# Side-chain swaps in an antibody against a TumE family protein

Our target is a toxin-antitoxin system TumE family protein from Pseudomonadota.

Target sequence: MSNATKIFQRRIEFPEGCVLEGIVWLLPTQPVFGSQHLYKYRLYYGCEGRRDIGYDNERGKGDHRHYGERQEPYTFVTPEQLLEDFFTDVTALRTGGKS

Starting antibody Fv, with heavy chain (HC) and light chain (LC) each numbered sequentially: VH: QVQLVQSGAEVKKPGASVKVSCKASGYTFTDRNINWMRQAPGQGLEWMGWIDPDDGSTTYADKFQGRVTFTLDTSISTAYMELSRLRSDDTAVYYCARAFRDSYYKRGYLGIWGQGTLVTVSS VL: DVVMTQSPLSLPVTLGQPASISCRSSQSLTDLFGVSDLHWYLQKPGQSPQLLIYLALFRESGVPDRFSGSGSGTDFTLKISRVEAEDVGVYYCMQTAELPYTFGQGTKLEIK

Nothing here is measured: the structures are models, and every verdict on binding is a prediction from scoring their interfaces.

## 1. LC positions 58 and 60

With the starting design as our template, we swap LC phenylalanine 58 to isoleucine and LC glutamate 60 to tryptophan. Computed binding goes down sharply.

In the template, LC Phe58 lies against target Phe14, Phe87, Thr91 and Arg94, while LC Glu60 only grazes target Pro15. Isoleucine may cover that broad patch less well than a flat ring. But the candidate cannot be placed reliably, and either swap could be responsible.

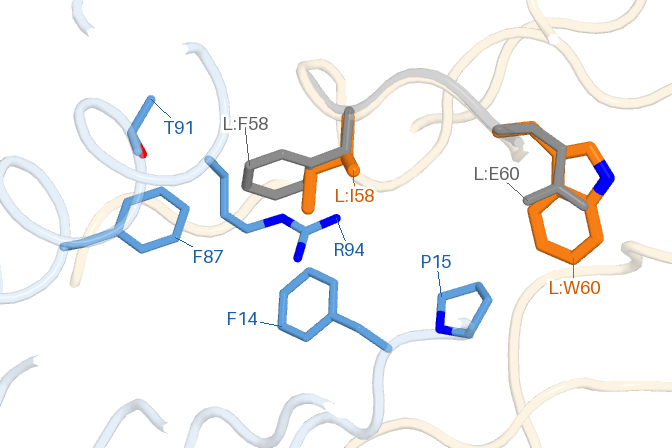
LC phenylalanine 58 to isoleucine and glutamate 60 to tryptophan, laid onto the template's pose, with old side chains gray, new ones orange, and target Phe14, Pro15, Phe87, Thr91 and Arg94 blue. Only one of the repeated predictions is pictured each time, with dashes for its possible hydrogen bonds; some don't hold up in repeat predictions, and the text doesn't count them.

## 2. HC position 102 and LC position 34

Next we take HC aspartate 102 to glycine and LC glycine 34 to valine. The predicted loss is large.

HC Asp102 forms a salt bridge with target Arg10, and LC Gly34 brushes target Phe87. With no dependable model of the new complex, we can only suspect that glycine loosens one loop or valine crowds the other.

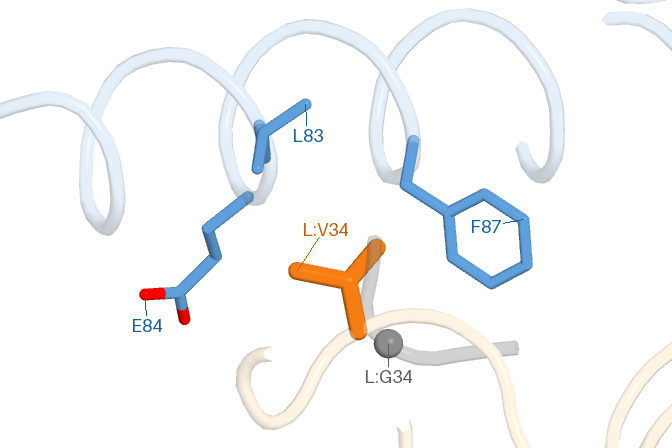
LC glycine 34 to valine, with target Leu83, Glu84 and Phe87.

## 3. HC positions 100 and 102

Now consider HC phenylalanine 100 to tyrosine with HC aspartate 102 to threonine. Computed binding goes up, and this candidate becomes the template.

The ring at HC 100 shifts from target Glu13 and Phe14 to Phe14 and Pro15. HC Thr102 trades the salt bridge to target Arg10 for a backbone hydrogen bond. Meanwhile, target Glu13 gains a salt bridge with HC Arg32, plus packing and a backbone hydrogen bond with HC Arg101.

LC Phe33 loses target Gly22 and LC Leu57 loses target Phe87, but a better-seated heavy chain may outweigh that. The two swaps share the credit.

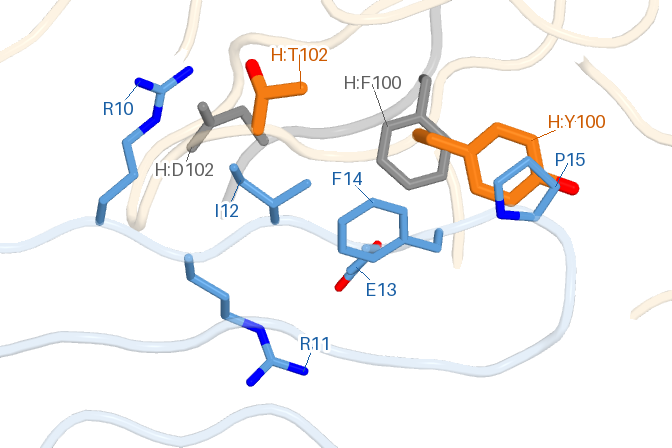
HC phenylalanine 100 to tyrosine and aspartate 102 to threonine, with target Arg10 through Pro15.

## 4. LC positions 35 and 54

Here we swap LC valine 35 to leucine and LC tyrosine 54 to glutamine. By the score, the candidate is far inferior.

LC Val35 nestles against target Ile12 and Phe87. LC Tyr54, a framework residue, rests on target Phe14 and Pro15 and hydrogen-bonds to Arg94. Glutamine can form hydrogen bonds but offers no ring, and leucine needs more room than valine. Either might explain why no convincing pose emerges.

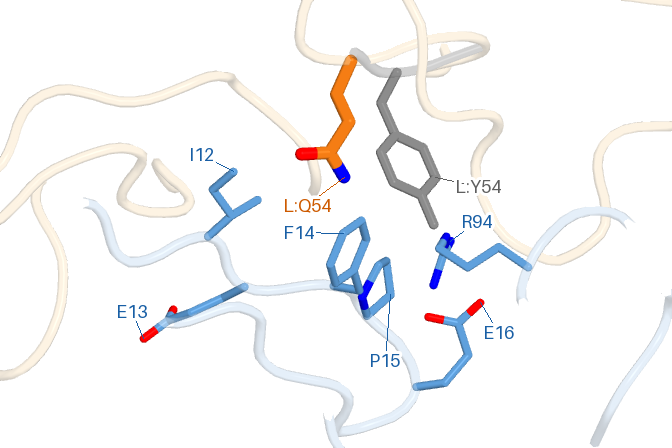
LC tyrosine 54 to glutamine, with target Ile12 through Glu16 and Arg94.

## 5. HC position 100 and LC positions 33 and 58

This candidate combines HC tyrosine 100 to lysine, LC phenylalanine 33 to serine and LC phenylalanine 58 to threonine. Together they are predicted to diminish binding greatly.

LC Phe33 occupies a largely hydrophobic pocket formed by target Phe8, Arg10, Leu20, Leu43, Leu83, Phe86 and Phe87. The other two rings both touch target Phe14. Polar replacements probably remove too much nonpolar surface, though the candidate's placement is too uncertain to show it.

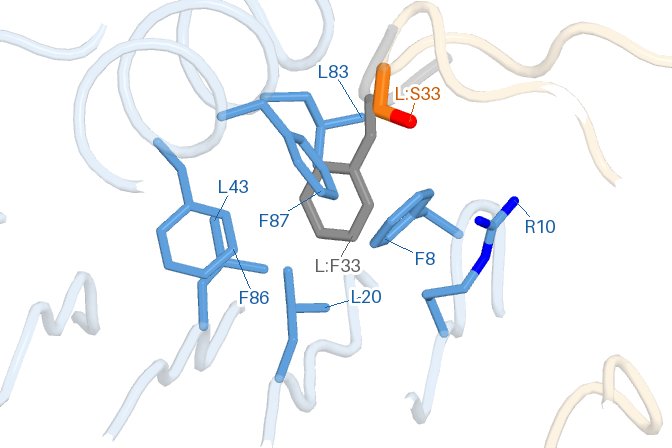
LC phenylalanine 33 to serine, with target Phe8, Leu20, Leu43, Leu83, Phe86 and Phe87.

## 6. LC positions 31, 33 and 58

What about LC aspartate 31 to glutamine, phenylalanine 33 to tyrosine and phenylalanine 58 to tryptophan? We get a predicted loss.

Neutral LC Gln31 gives up the salt bridge with target Arg10. LC Tyr33 meets only target Glu80 and Leu83, perhaps because its hydroxyl is poorly suited to the oily pocket. LC Trp58, although larger, keeps only target Phe14. LC Val35 picks up target Arg10, which apparently does not compensate.

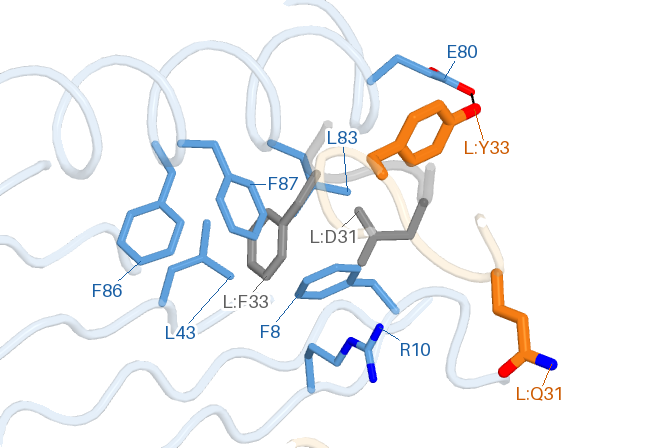
LC phenylalanine 33 to tyrosine and aspartate 31 to glutamine, with target Phe8, Arg10, Glu80, Leu83 and Phe87.

## 7. HC positions 100, 101 and 102

In the third HC binding loop, we swap tyrosine 100 to methionine, arginine 101 to lysine and threonine 102 to phenylalanine. Computed binding drops steeply.

The template's three residues run along the target from Arg10 to Pro15, partly held by backbone hydrogen bonds. Removing a ring at one end and adding one at the other could upset that alignment, but we have no trustworthy new contacts to check.

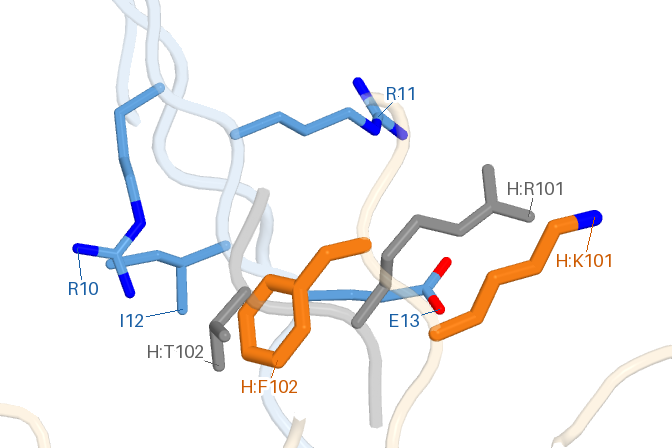
HC arginine 101 to lysine and threonine 102 to phenylalanine, with target Arg10 through Glu13.

## 8. HC position 103 and LC position 60

We pair HC serine 103 to tryptophan with LC glutamate 60 to valine. The result is inferior by the score.

HC Trp103 keeps serine's backbone hydrogen bond with target Arg11 and adds packing against Arg10. However, LC Val60 loses the contact that glutamate now makes with target Pro15. HC Tyr100 also leaves target Phe14, and LC Phe33 leaves target Phe87. The added packing seems not to repay these losses.

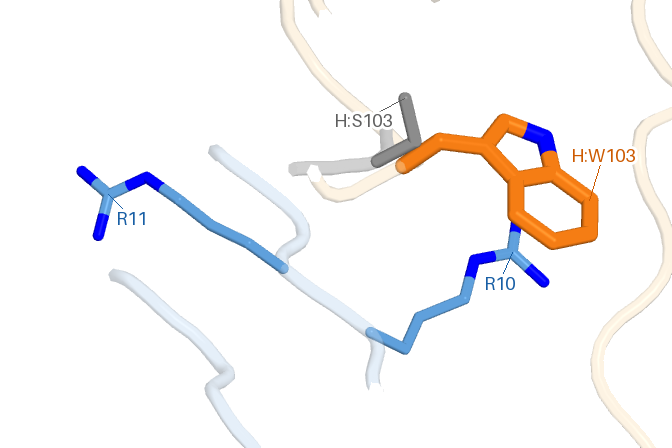
HC serine 103 to tryptophan, with target Arg10 and Arg11.

## 9. LC positions 31 and 54

Now we take LC aspartate 31 to glutamate and LC tyrosine 54 to alanine. A large predicted loss follows.

Glutamate keeps the charge that pairs with target Arg10, though on a longer arm. Alanine removes both the ring that meets target Phe14 and Pro15 and the hydroxyl available to Arg94. That makes alanine the likelier cause, but the model settles on no clear arrangement.

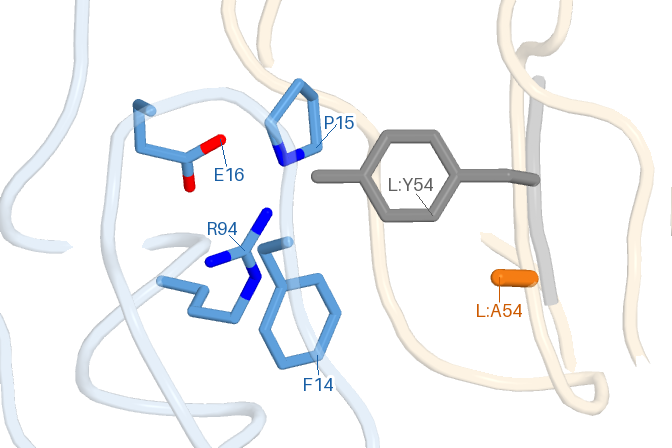
LC tyrosine 54 to alanine, with target Phe14, Pro15, Glu16 and Arg94.

## 10. LC positions 33 and 54

Our next swaps are LC phenylalanine 33 to threonine and LC tyrosine 54 to lysine. Computed binding goes far down.

The new complex is too uncertain to read, so we reason from the template. Threonine is probably too small and polar for the pocket around target Leu20 and Phe86. Lysine would put a positive charge near target Arg94, where tyrosine makes a hydrogen bond.

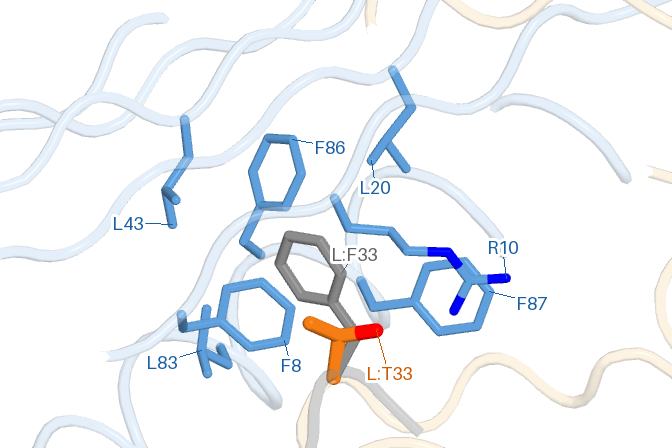
LC phenylalanine 33 to threonine, laid onto the template's pose, with target Phe8, Leu20, Leu83, Phe86 and Phe87.

## 11. HC positions 104 and 109

We swap HC tyrosine 104 to serine and HC tyrosine 109 to arginine. The score rates this candidate far inferior.

HC Tyr104 spreads over target Gln9, Arg10, Arg11 and Glu21, hydrogen-bonding to the last. HC Tyr109 touches target Pro15 and hydrogen-bonds to the backbone of Glu13. Both rings go and a charge arrives, and without a reliable pose we cannot say which matters.

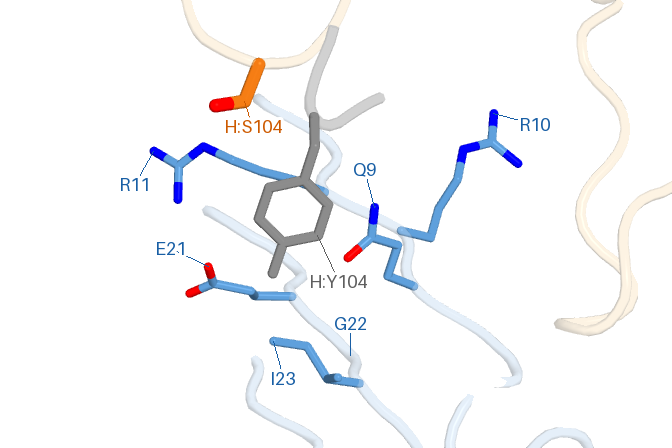
HC tyrosine 104 to serine, laid onto the template's pose, with target Gln9, Arg10, Arg11 and Glu21.

## 12. HC positions 104 and 109 and LC position 60

This candidate takes HC tyrosine 104 to serine, HC tyrosine 109 to phenylalanine and LC glutamate 60 to tyrosine. The combination is predicted to boost binding, so all three enter the template.

HC Ser104 only skims target Gln9 and Arg11. HC Phe109 loses the hydrogen bond but stays on target Pro15, which LC Tyr60 also contacts. HC Thr102 gains packing against target Ile12.

So HC Tyr104, for all its contacts, is dispensable in this setting. Candidate 11 has the same serine, which points to HC 109, LC 60 or both. Aromatic faces pack well against proline, and that may be the advantage.

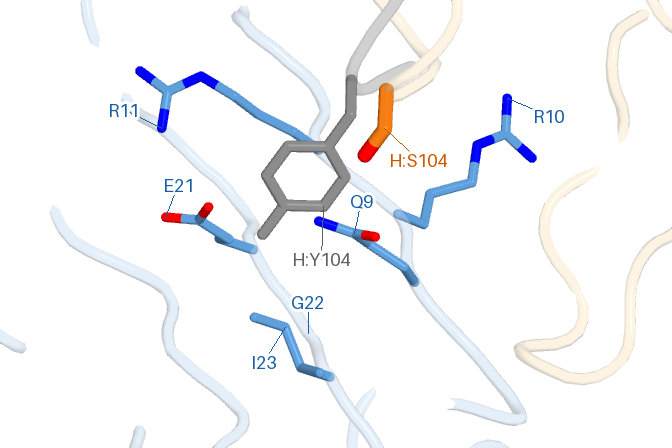
HC tyrosine 104 to serine, with target Gln9, Arg10, Arg11 and Glu21.

## 13. HC positions 101, 102 and 104

From the new template, we swap HC arginine 101 to lysine, threonine 102 to serine and serine 104 to asparagine. Computed binding goes down.

HC Lys101 keeps arginine's contacts with target Glu13 and avoids its close approach to positively charged Arg11. But HC Ser102 loses the hydrogen bond to target Arg10 and the packing on Ile12. HC Asn104 finds no lasting partner, and HC Tyr100 slips off target Phe14. Threonine's methyl group may help seat this loop.

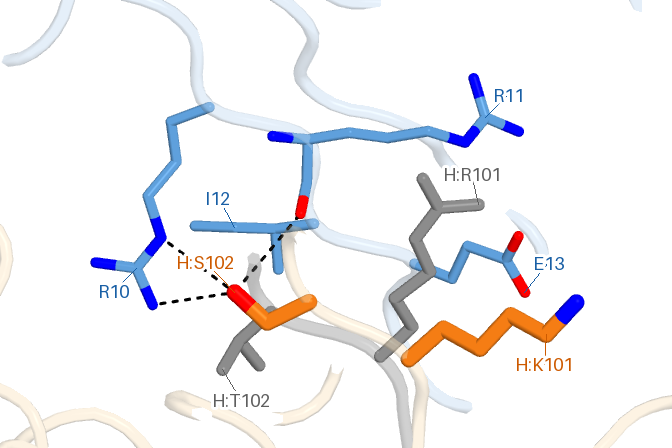
HC arginine 101 to lysine and threonine 102 to serine, with target Arg10 through Glu13.

## 14. HC position 102 and LC position 58

Consider HC threonine 102 to serine alongside LC phenylalanine 58 to tyrosine. The predicted loss is severe.

This time HC Ser102 retains threonine's contacts, so the methyl is not always needed for them. LC Tyr58 keeps target Phe14 and Arg94 but loses Phe87, possibly because of its added hydroxyl. Elsewhere, HC Tyr100 loses target Phe14, LC Phe33 loses target Leu43, and LC Val35 gains target Arg10. These modest shifts do not fully explain so large a drop.

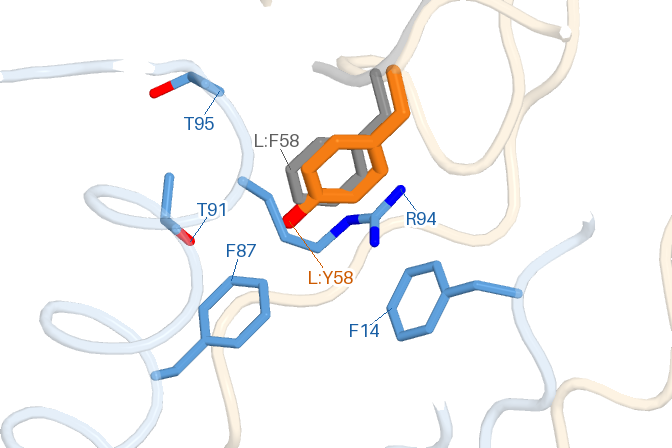
LC phenylalanine 58 to tyrosine, with target Phe14, Phe87, Thr91 and Arg94.

## 15. HC positions 100, 103 and 104

Next come HC tyrosine 100 to phenylalanine, serine 103 to threonine and serine 104 to aspartate. They are predicted to diminish binding.

HC Phe100 holds target Pro15 but lets go of Phe14. HC Thr103 preserves the backbone hydrogen bond with target Arg11, and HC Asp104 stays as peripheral as serine, forming no salt bridge with that arginine. The contacts change too little to identify a cause.

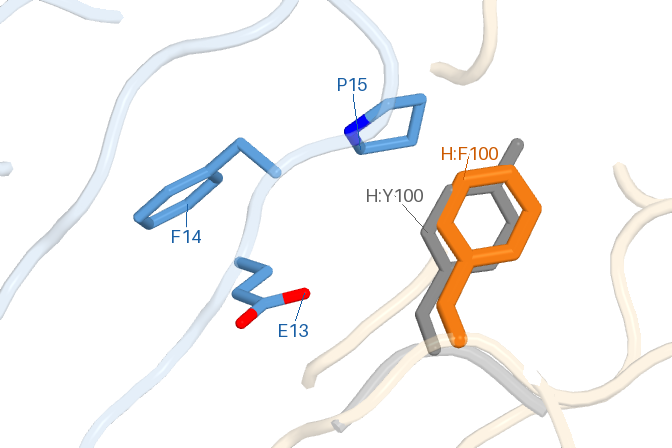
HC tyrosine 100 to phenylalanine, with target Glu13, Phe14 and Pro15.

## 16. HC positions 102 and 109

We try HC threonine 102 to leucine and HC phenylalanine 109 to isoleucine. Computed binding falls a long way.

HC Leu102 loses the hydrogen bond to target Arg10 and, despite being more hydrophobic, hardly meets Ile12. HC Ile109 still touches target Pro15, while HC Tyr100 loses target Phe14. Taken with candidate 7, this suggests that bulk at HC 102 fits poorly, though neither candidate isolates it.

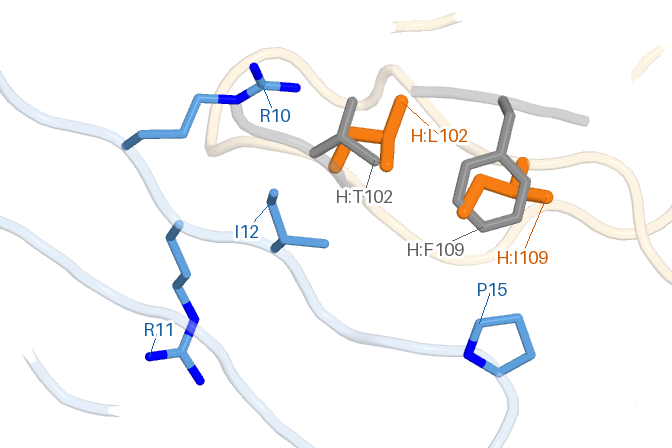
HC threonine 102 to leucine and phenylalanine 109 to isoleucine, with target Arg10, Arg11, Ile12 and Pro15.

## 17. HC position 101 and LC position 33

Here we swap HC arginine 101 to lysine and LC phenylalanine 33 to methionine. We get a predicted gain, and both swaps are carried forward.

HC Lys101 again holds target Glu13 without the close approach to Arg11. LC Met33 keeps target Leu20, Leu83, Phe86 and Phe87, gives up Arg10 and Leu43, and gains Phe8. Around it, LC Leu32 reaches target Glu80 and LC Val35 reaches target Arg10, although HC Thr102 loses target Ile12.

Flexible, nonpolar methionine may adapt well to the pocket, and lysine may ease charge repulsion. That lysine also appears in two predicted losses, so it guarantees nothing alone.

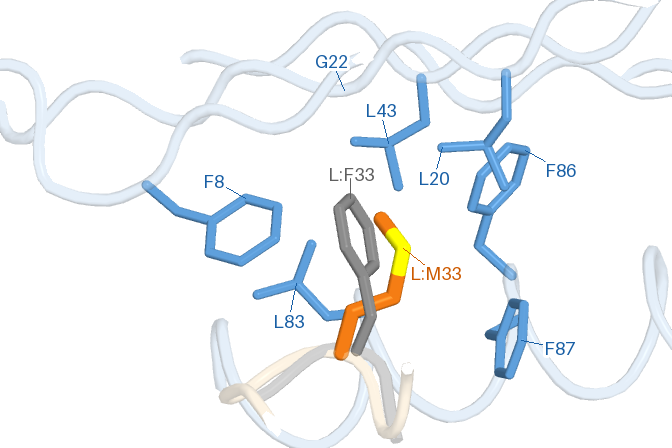
LC phenylalanine 33 to methionine, with target Phe8, Leu20, Leu83, Phe86 and Phe87.

## What this target wants from a binder

Candidate 17 is the best of the series, far superior to the start by the score. It differs in carrying HC Tyr100, Lys101, Thr102, Ser104 and Phe109, with LC Met33 and Tyr60.

Its sequence: VH: QVQLVQSGAEVKKPGASVKVSCKASGYTFTDRNINWMRQAPGQGLEWMGWIDPDDGSTTYADKFQGRVTFTLDTSISTAYMELSRLRSDDTAVYYCARAYKTSSYKRGFLGIWGQGTLVTVSS VL: DVVMTQSPLSLPVTLGQPASISCRSSQSLTDLMGVSDLHWYLQKPGQSPQLLIYLALFRYSGVPDRFSGSGSGTDFTLKISRVEAEDVGVYYCMQTAELPYTFGQGTKLEIK

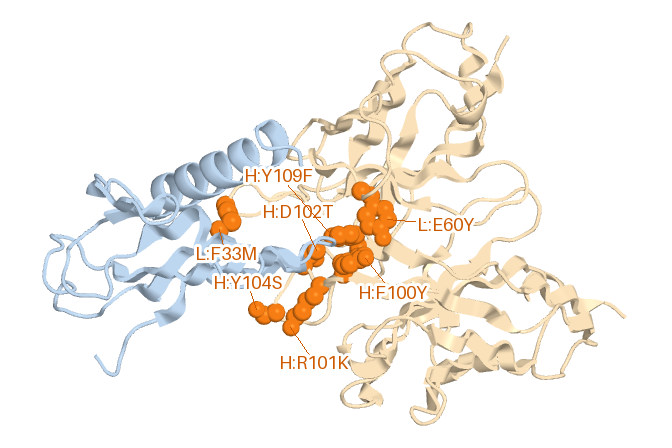
The whole final complex, with the target pale blue, the binder pale orange and side chains that differ from the start as orange spheres.

Because the swaps always come in groups, our lessons about single positions are inferences.

First, the predictions favor nonpolar cover where the target's strands meet its helices. That means methionine or phenylalanine at LC 33, and phenylalanine at LC 58 against target Phe14 and Phe87.

Second, they favor aromatic rings around target Pro15: HC Tyr100 and Phe109, and LC Tyr54 and Tyr60. LC Tyr54 also hydrogen-bonds to target Arg94, and every candidate replacing it shows a large predicted loss.

Third, they favor backbone hydrogen bonds from HC 101 through 103 to target Arg10, Arg11 and Glu13, with compact threonine at HC 102 and serine at HC 103. Complementary charges complete the modeled interface: LC Asp31 and Asp37 with target Arg10, HC Arg32 with target Glu13, and LC Asp65 with target Lys98.

The predictions argue against polar groups at LC 33, substitutes for LC Phe58, even aromatic ones, and bulky side chains at HC 102 or 103.